Mutations in a nanobody designed against a UPF0033 domain-containing protein

The target was a UPF0033 domain-containing protein.

Target sequence: MENESGEPDYDQELDTRGLYCPEPLFEVRNLSETLEVGDCFKVIADDPAAEEDLKRWAKRTETKLVEFQKDGEDLIFYFKKMK

Starting nanobody, numbered sequentially along its chain: QVQLVESGGGLVQPGGSLRLSCVASGFSIYNDYRYGMGWFRQAPGKEREGLSRIKSGRKGRTSYSDSVKGRFTISRDNAKNTVYLQMNSLKPEDTAVYYCARLLILTRDEWSVDYWGQGTQVTVSS

The two are predicted to dock like this:
Amino acid sequence: MENESGEPDYDQELDTRGLYCPEPLFEVRNLSETLEVGDCFKVIADDPAAEEDLKRWAKRTETKLVEFQKDGEDLIFYFKKMK
Amino acid sequence: QVQLVESGGGLVQPGGSLRLSCVASGFSIYNDYRYGMGWFRQAPGKEREGLSRIKSGRKGRTSYSDSVKGRFTISRDNAKNTVYLQMNSLKPEDTAVYYCARLLILTRDEWSVDYWGQGTQVTVSS
């Protein structure tokens, strides 16, 4: 599913720029707890550690990483809650 | 500074309808996962009761208390950062002060409130 700009569609956006490890992970975990199975969410981070942290979290929780992009210092994740 | 300003209250006859509005400022009603919006009411001599909730996010999932399910509808206009309560088939027992509230959705009590509006009076009487 994609929106008008060609990016994956999402139900919720979460901007964690300005936060450092482990805060982006905490925000993502909290957001996921508010969602239902099948919901999609976009996460933006600028802490370099967030790439490994969030990818590892997604694998551990069986959350689908639909797409990952780098835009300058911004790390942009598109996730789908599978369970 | 979070502000919630209700409007739309007034006197209405039994069986009538009324739409309440709540303009929020200082935060986004739809783009911050930590919050939802809710409507509450308090009749004289009674405890404040939750009526309806709307979560953040594009889907804007809603829920209702049994006392108003089927008669009241919560909705929002994201561009105006405004939440509405459409109240239909009003009864004298719906007479109360109605409050808009910001909800903390990551708590065990899903009716947990961190900011209240000042309230708007709804009176249902002939």
């Amino acid at each position: 599913m994609e929106n008008e700009s060609g990016e994956p569609d999402y139900d919720q956006e979460l901007d964690t720029r300005g936060l450092y490890c482990p805060e982006p992970l905490f925000e993502v975990r909290n957001l996921s707890e508010t969602l239902e199975v099948g919901d999609c969410f976009k996460v933006i981070a600028d802490d370099p550690a967030a790439e490994e942290d969030l990818k590892r979290w997604a694998k551990r929780t069986e959350t689908k990483l639909v797409e990952f992009q780098k835009d300058g210092e911004d790390l942009i994740f598109y996730f789908k809650k599978m369970k | 500074q979070v502000q919630l300003v209700e409007s739309g209250g007034g006197l209405v006859q039994p069986g009538g309808s009324l739409r309440l509005s709540c303009v929020a400022s200082g935060f986004s009603i739809y783009n911050d996962y930590r919050y939802g919006m809710g409507w509450f009411r308090q009749a004289p001599g009674k405890e404040r009761e939750g009526l309806s909730r709307i979560k953040s996010g594009r889907k804007g999932r809603t829920s209702y208390s049994d006392s108003v399910k089927g008669r009241f509808t919560i909705s929002r206009d994201n561009a105006k950062n405004t939440v509405y309560l459409q109240m239909n088939s009003l009864k004298p027992e719906d007479t109360a002060v109605y409050y808009c509230a910001r909800l903390l959705i990551l708590t065990r009590d899903e009716w947990s409130v961190d900011y209240w509006g000042q309230g708007t009076q709804v009176t249902v009487s002939s």

All structures and outcomes here were computed rather than measured, and may not reflect real binding.

Mutant 1. The prediction for Y33K with G57R was severely impaired binding. In the binder's CDR1, Y33 had rested against target L14, N30 and L31 and hydrogen-bonded to target E27, while the backbone of G57 in CDR2 had bonded to target Q12. The mutant could not be placed reliably, so the cost of losing the ring could not be separated from that of enlarging the glycine. The starting sequence remained the working design.

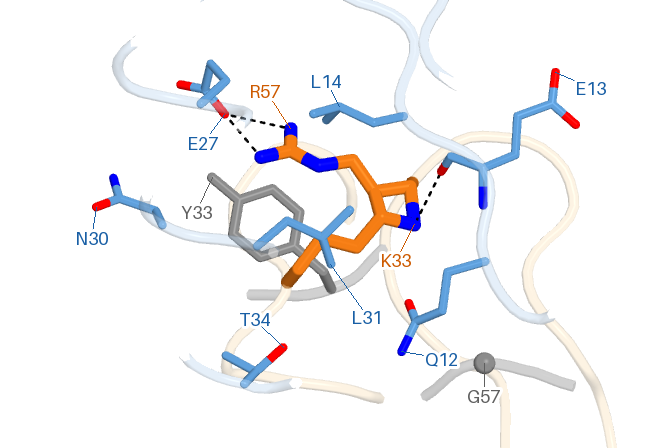
Binder Y33K and G57R, with old side chains in gray and new ones in orange, near target Q12, L14, E27, N30 and L31 in blue. Here and below, any dashes link polar atoms that lie close in one sampled model; the description keeps to bonds found in a majority of the models.

Mutant 2. For the Y33A and R61H mutant, predicted binding deteriorated sharply, and no dependable complex emerged. In CDR2, binder R61 had lain against target E36 and formed salt bridges with target E36 and D39. Histidine, shorter and mostly neutral, seemed a poor substitute beside these acids, but the tyrosine ring was lost at the same time.

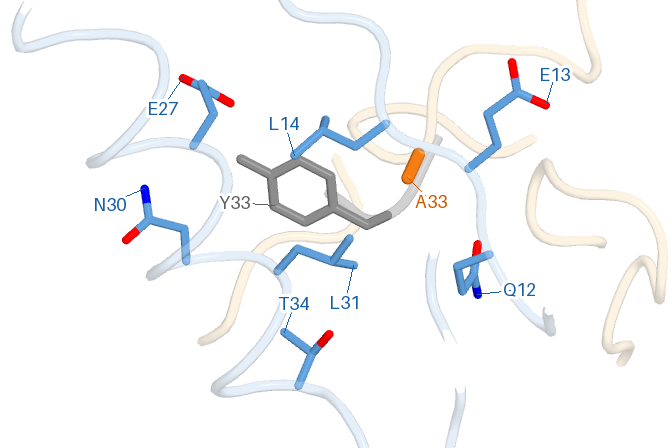
Binder Y33A among target L14, E27, N30 and L31.

Mutant 3. With N31I and Y33V engineered into CDR1, the binder was expected to be a looser partner. Binder N31 had only brushed target Q12 and E13. Valine kept position 33 hydrophobic but lacked the reach and hydroxyl of tyrosine, a plausible cost, although the new contacts were uncertain.

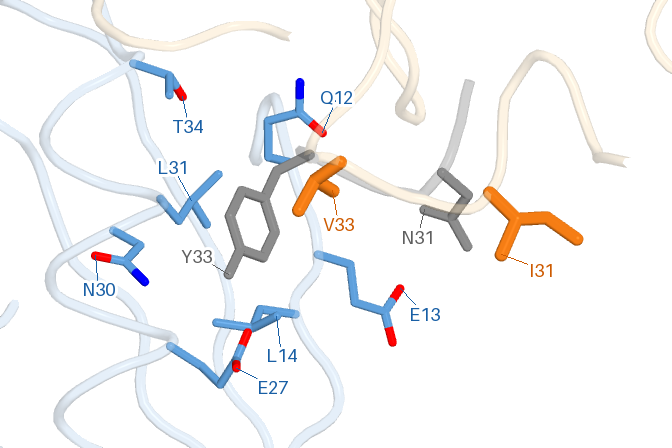
Binder N31I and Y33V near target Q12, E13, L14, E27 and L31.

Mutant 4. Modelled binding after G57P deteriorated greatly, leaving no well-defined binding mode. Proline has no amide hydrogen and restricts the backbone, so it may have disrupted the CDR2 conformation that allowed a hydrogen bond to target Q12.

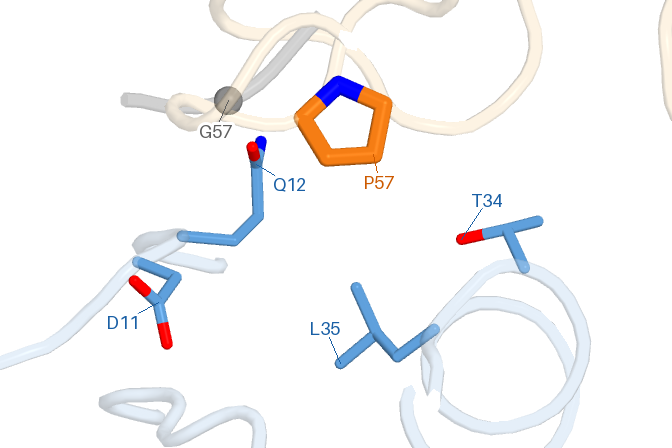
Binder G57P beside target D11, Q12, T34 and L35.

Mutant 5. The model indicated heavily impaired binding for Y33R with R58K, and gave no trustworthy arrangement. In CDR2, binder R58 had formed a salt bridge with target D9 and had packed against and hydrogen-bonded to target Y10 and D11. Lysine kept the charge without the flat guanidinium group, while arginine at binder position 33 brought charge toward the target's leucines. Either could have contributed.

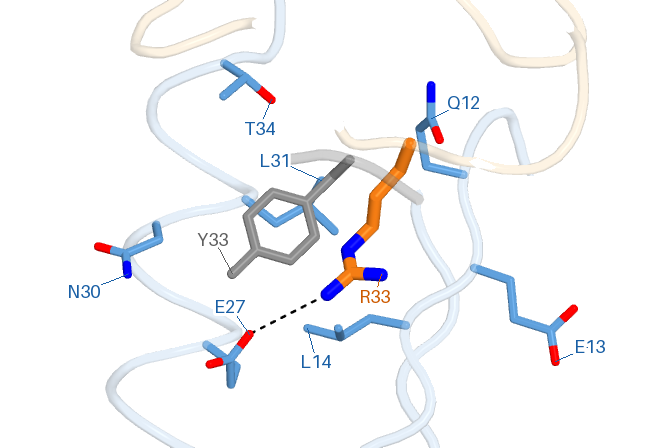
Binder Y33R with target L14, E27, N30 and L31.

Mutant 6. For the Y33K and K55R mutant, computed binding fell steeply, with no settled orientation on the target. Binder K55 in CDR2 had donated a hydrogen bond to the backbone of target T34. Arginine could in principle do likewise, but the accompanying loss of the tyrosine obscured its effect.

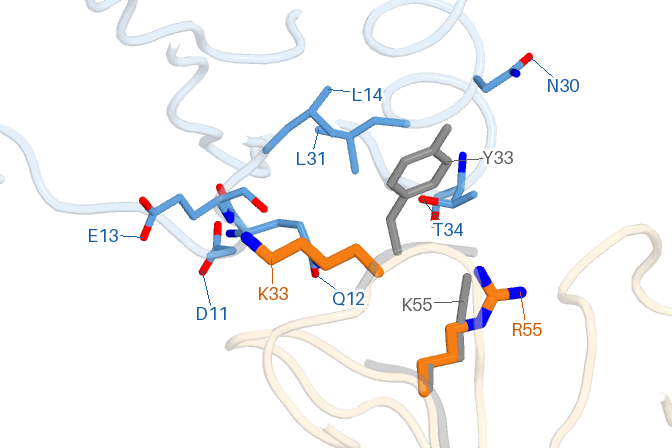
Binder Y33K and K55R, laid onto the earlier design's pose, near target Q12, L14, N30, L31 and T34.

Mutant 7. With R61S alone, the binder was predicted to be a looser partner. Serine made no lasting contact where arginine had paired with target E36 and D39. Binder K59 gained a salt bridge to target E36, and the backbone bond to target Q12 passed from binder G57 to S56, but these adjustments apparently did not compensate.

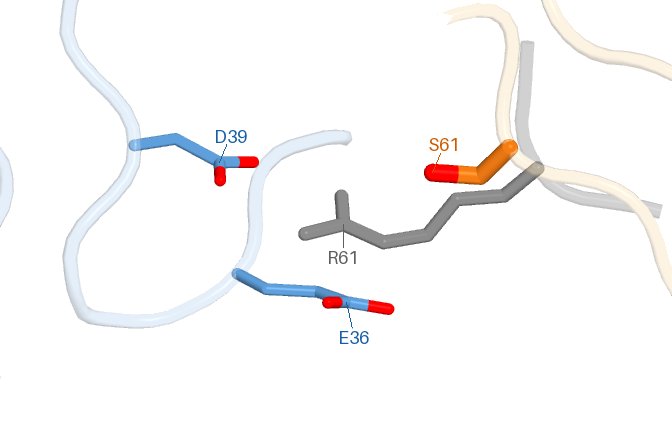
Binder R61S opposite target E36 and D39.

Mutant 8. Predicted binding after Y33T and R58W was far weaker, and the complex was too uncertain to interpret. Threonine was probably too short to span the target's leucines and reach its E27, while tryptophan had no charge to offer target D9. Neither effect was isolated.

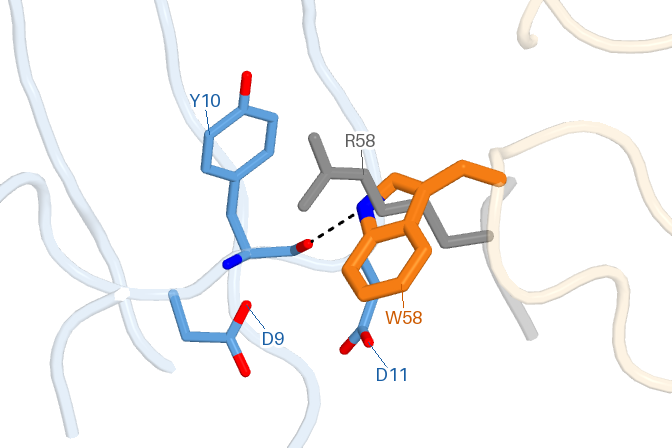
Binder R58W alongside target D9, Y10 and D11.

Mutant 9. The calculation for Y33V with R61L gave greatly impaired binding and no reliable placement. Aliphatic side chains replaced the binder's ring near target L14 and L31 and its positive charge near target E36 and D39. The loss exceeded that of mutant 3, which shared Y33V, consistent with an added cost from leucine facing acidic residues.

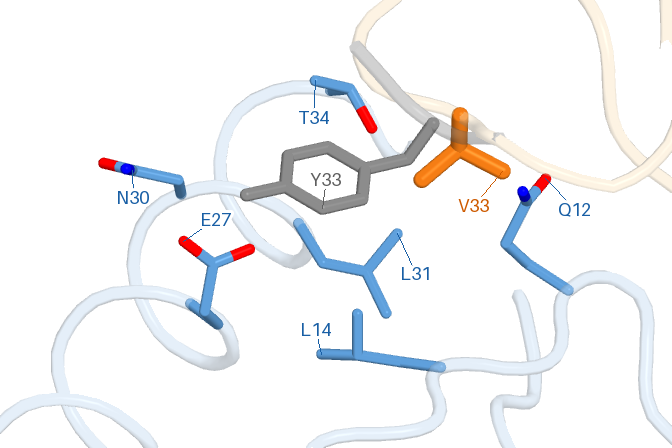
Binder Y33V, superimposed on the earlier design's pose, with target L14, E27, N30 and L31.

Mutant 10. For the D32H mutant, predicted binding improved, and it became the working design. Both side chains at this CDR1 position merely grazed target Q12, so direct contact did not explain the gain. Elsewhere, binder Y33 gained packing against target T34, binder R108 in CDR3 formed a backbone-to-backbone hydrogen bond with target E33, and binder S56 took over from G57 in bonding to target Q12. Binder L106 lost its packing against target N30 and T34.

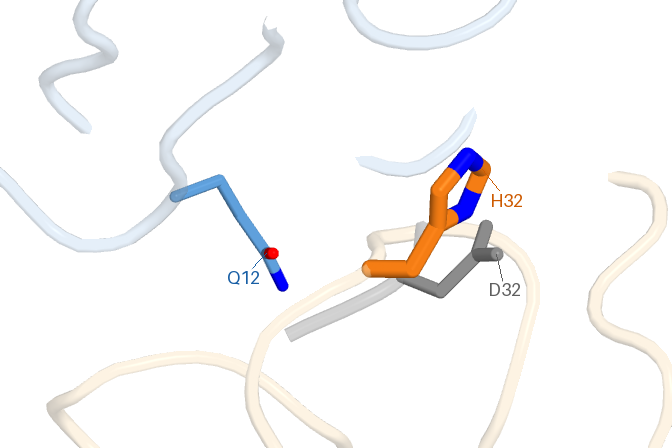
Binder D32H next to target Q12.

Mutant 11. With R34Q introduced into CDR1, the binder was expected to be an essentially unchanged partner, and the mutation was not kept. Arginine had formed a salt bridge with target E27, whereas glutamine made no persistent contact. That ion pair apparently contributed little, as is common when water competes for the charges.

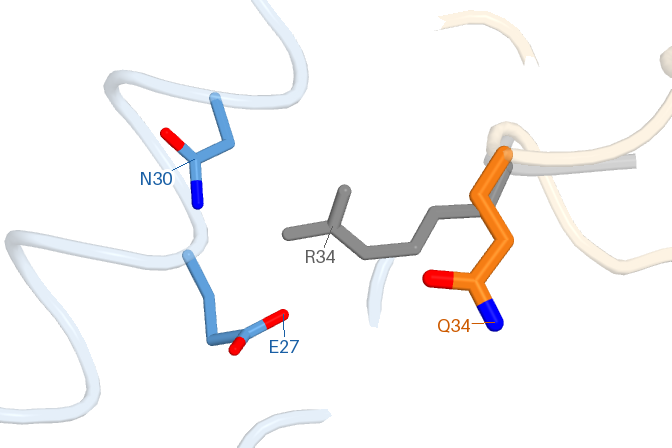
Binder R34Q near target E27 and N30.

Mutant 12. Modelled binding after H32N and R61S remained comparable, and neither was carried forward. The binder lost its slight contact with target Q12 at position 32, along with the arginine's packing against target E36 and salt bridge to target D39. Since R61S alone had been unfavorable earlier, the arginine's value seemed to depend on the surrounding sequence.

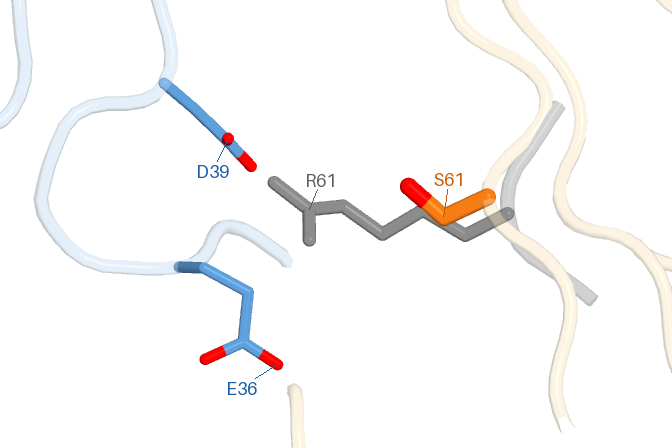
Binder R61S facing target E36 and D39.

Mutant 13. The model returned improved binding for K59R with I105Y, and both entered the working design. In CDR2, binder R59 kept the backbone hydrogen bond to target D11 and the salt bridge to target D39, but lost the packing against the former. In CDR3, Y105 only skimmed target T34, where isoleucine had packed. Binder K55 now leaned on target T34, and binder R108 gained a salt bridge with target E36. The benefit may have been indirect and could not be assigned to either mutation.

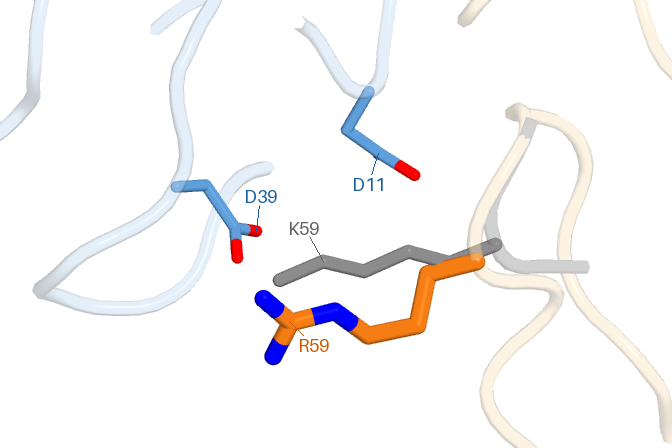
Binder K59R with target D11 and D39.

Mutant 14. For the H32T and G57H mutant, computed binding deteriorated severely, without a credible complex. Binder H32 had lightly touched target Q12, and binder G57 target D11 and Q12. Together with G57P, this suggested that glycine mattered for its small size or backbone freedom, although H32T may have shared the cost.

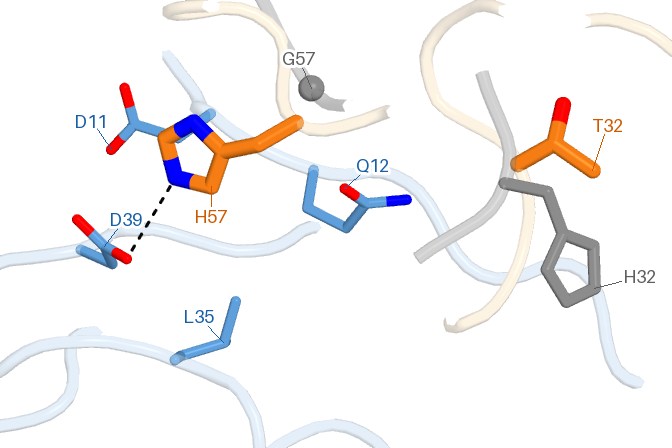
Binder H32T and G57H near target D11, Q12, L35 and D39.

Mutant 15. With S56R built into CDR2, the binder was predicted to be a much looser partner. Serine had hydrogen-bonded to target Q12 through both its backbone and its hydroxyl. Arginine was probably too long for this close approach, though its position could not be established.

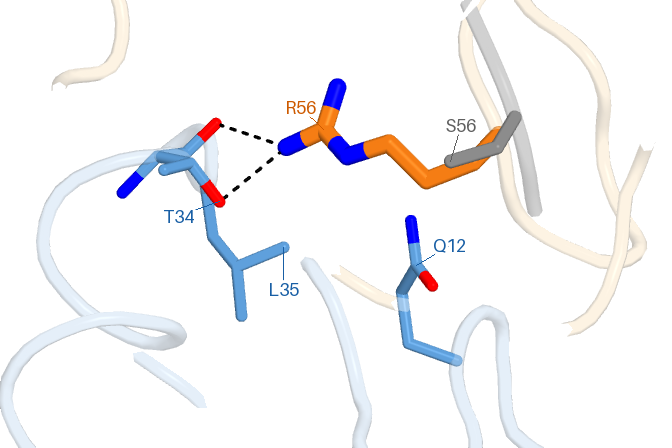
Binder S56R beside target Q12, T34 and L35.

Mutant 16. Predicted binding after H32D and S56P deteriorated greatly. Proline lost the serine's hydrogen bonds to target Q12, and aspartate made no stable contact. Binder Y33 also lost its packing against target T34, binder K55 its hydrogen bond to that residue, and binder R34 its salt bridge to target E27. A new salt bridge from binder R59 to target D11 and packing of binder Y105 against target T34 evidently fell short of compensating.

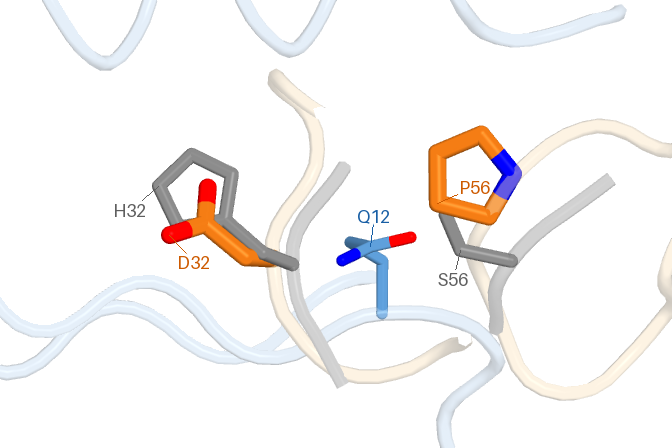
Binder H32D and S56P with target Q12.

Mutant 17. The prediction for G57D with T107L was strongly impaired binding, with no secure placement. Aspartate added bulk and negative charge near target D11, and every mutant lacking binder G57 had fared badly. Binder T107 in CDR3 had made only glancing contact with target E33 and T34, but a cost from leucine could not be excluded.

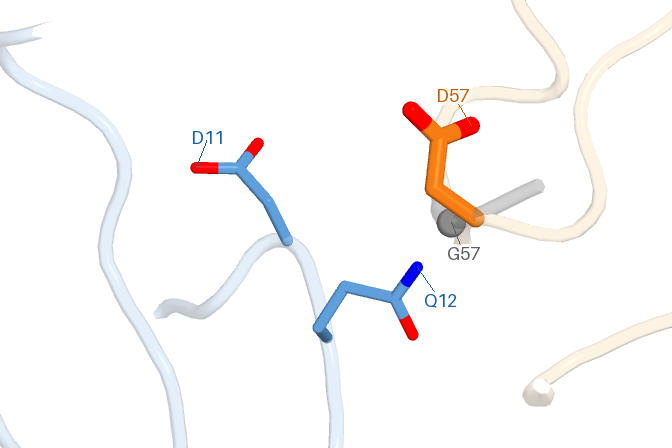
Binder G57D close to target D11 and Q12.

Mutant 18. For S56P alone, modelled binding deteriorated. Proline only brushed target Q12, having neither the hydroxyl nor the amide hydrogen of serine. Binder R58 lost a backbone bond to target D11, binder K55 its packing against target T34, and binder R34 its salt bridge to target E27. The decline was smaller than in mutant 16, suggesting that H32D had added to the damage there.

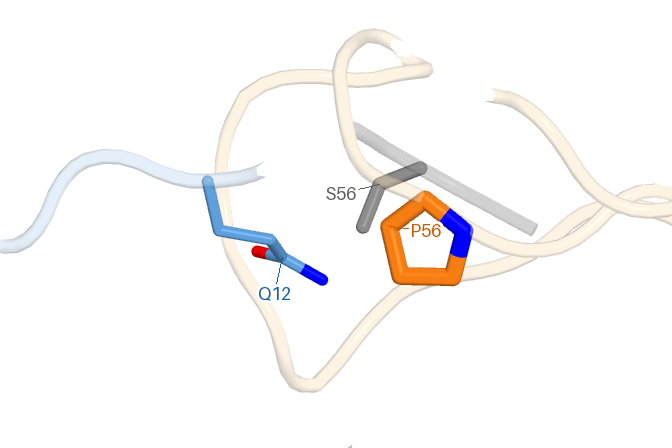
Binder S56P adjacent to target Q12.

Mutant 19. With Y30S and H32D engineered into CDR1, the binder was expected to be a tighter partner, and it became the working design. Neither residue at binder position 30 made a steady target contact, and position 32 still only grazed target Q12. The salt bridge from binder R34 to target E27 and the packing of binder K55 against target T34 disappeared. These contacts did not explain the gain, and Y30S was not examined alone.

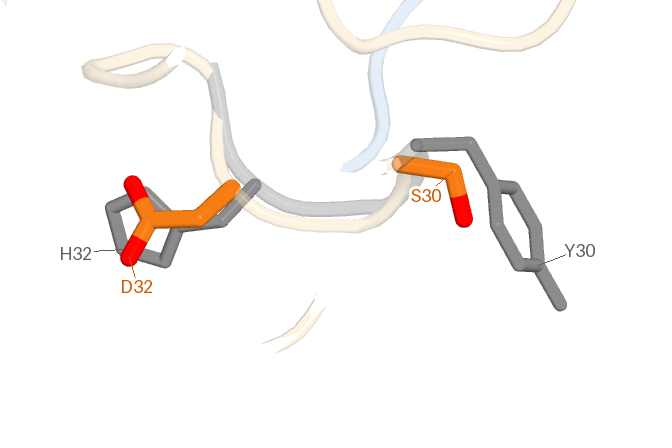
Binder Y30S and H32D, with no target residue near enough to be drawn.

Mutant 19 was the best design overall, with far better predicted binding than the start and a confidently modelled interface. It carried Y30S, K59R and I105Y, position 32 having returned to aspartate.

Final sequence: QVQLVESGGGLVQPGGSLRLSCVASGFSISNDYRYGMGWFRQAPGKEREGLSRIKSGRRGRTSYSDSVKGRFTISRDNAKNTVYLQMNSLKPEDTAVYYCARLLYLTRDEWSVDYWGQGTQVTVSS

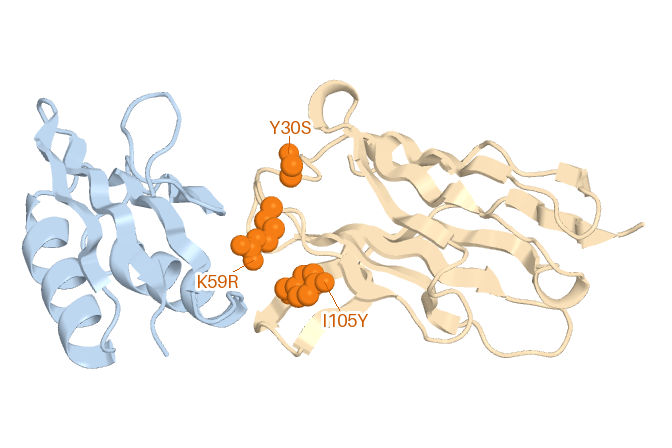
The final complex, with the target in pale blue, the binder in pale orange and side chains that differ from the start as orange spheres.

The predictions favored tyrosine at binder position 33, packed against target Q12, L14, N30, L31 and T34 and hydrogen-bonded to target E27. Every mutant lacking it fared worse, although each carried a second mutation. In CDR2 they favored a small hydrogen-bonding serine at 56, facing target Q12, followed by glycine at 57.

Long basic side chains surrounded this core on an acidic target. Binder R58 engaged target D9, Y10 and D11, binder K55 the backbone of target T34, binder R61 target E36 and D39, and binder R108 target E33, T34 and E36, while binder R59 held target D11 through its backbone. Not every charge counted equally: in the binder, the R34 salt bridge appeared dispensable and the need for R61 depended on context. The predictions argued against replacing the binder's Y33 or G57 and against proline or arginine at 56, and more tentatively against altering R58.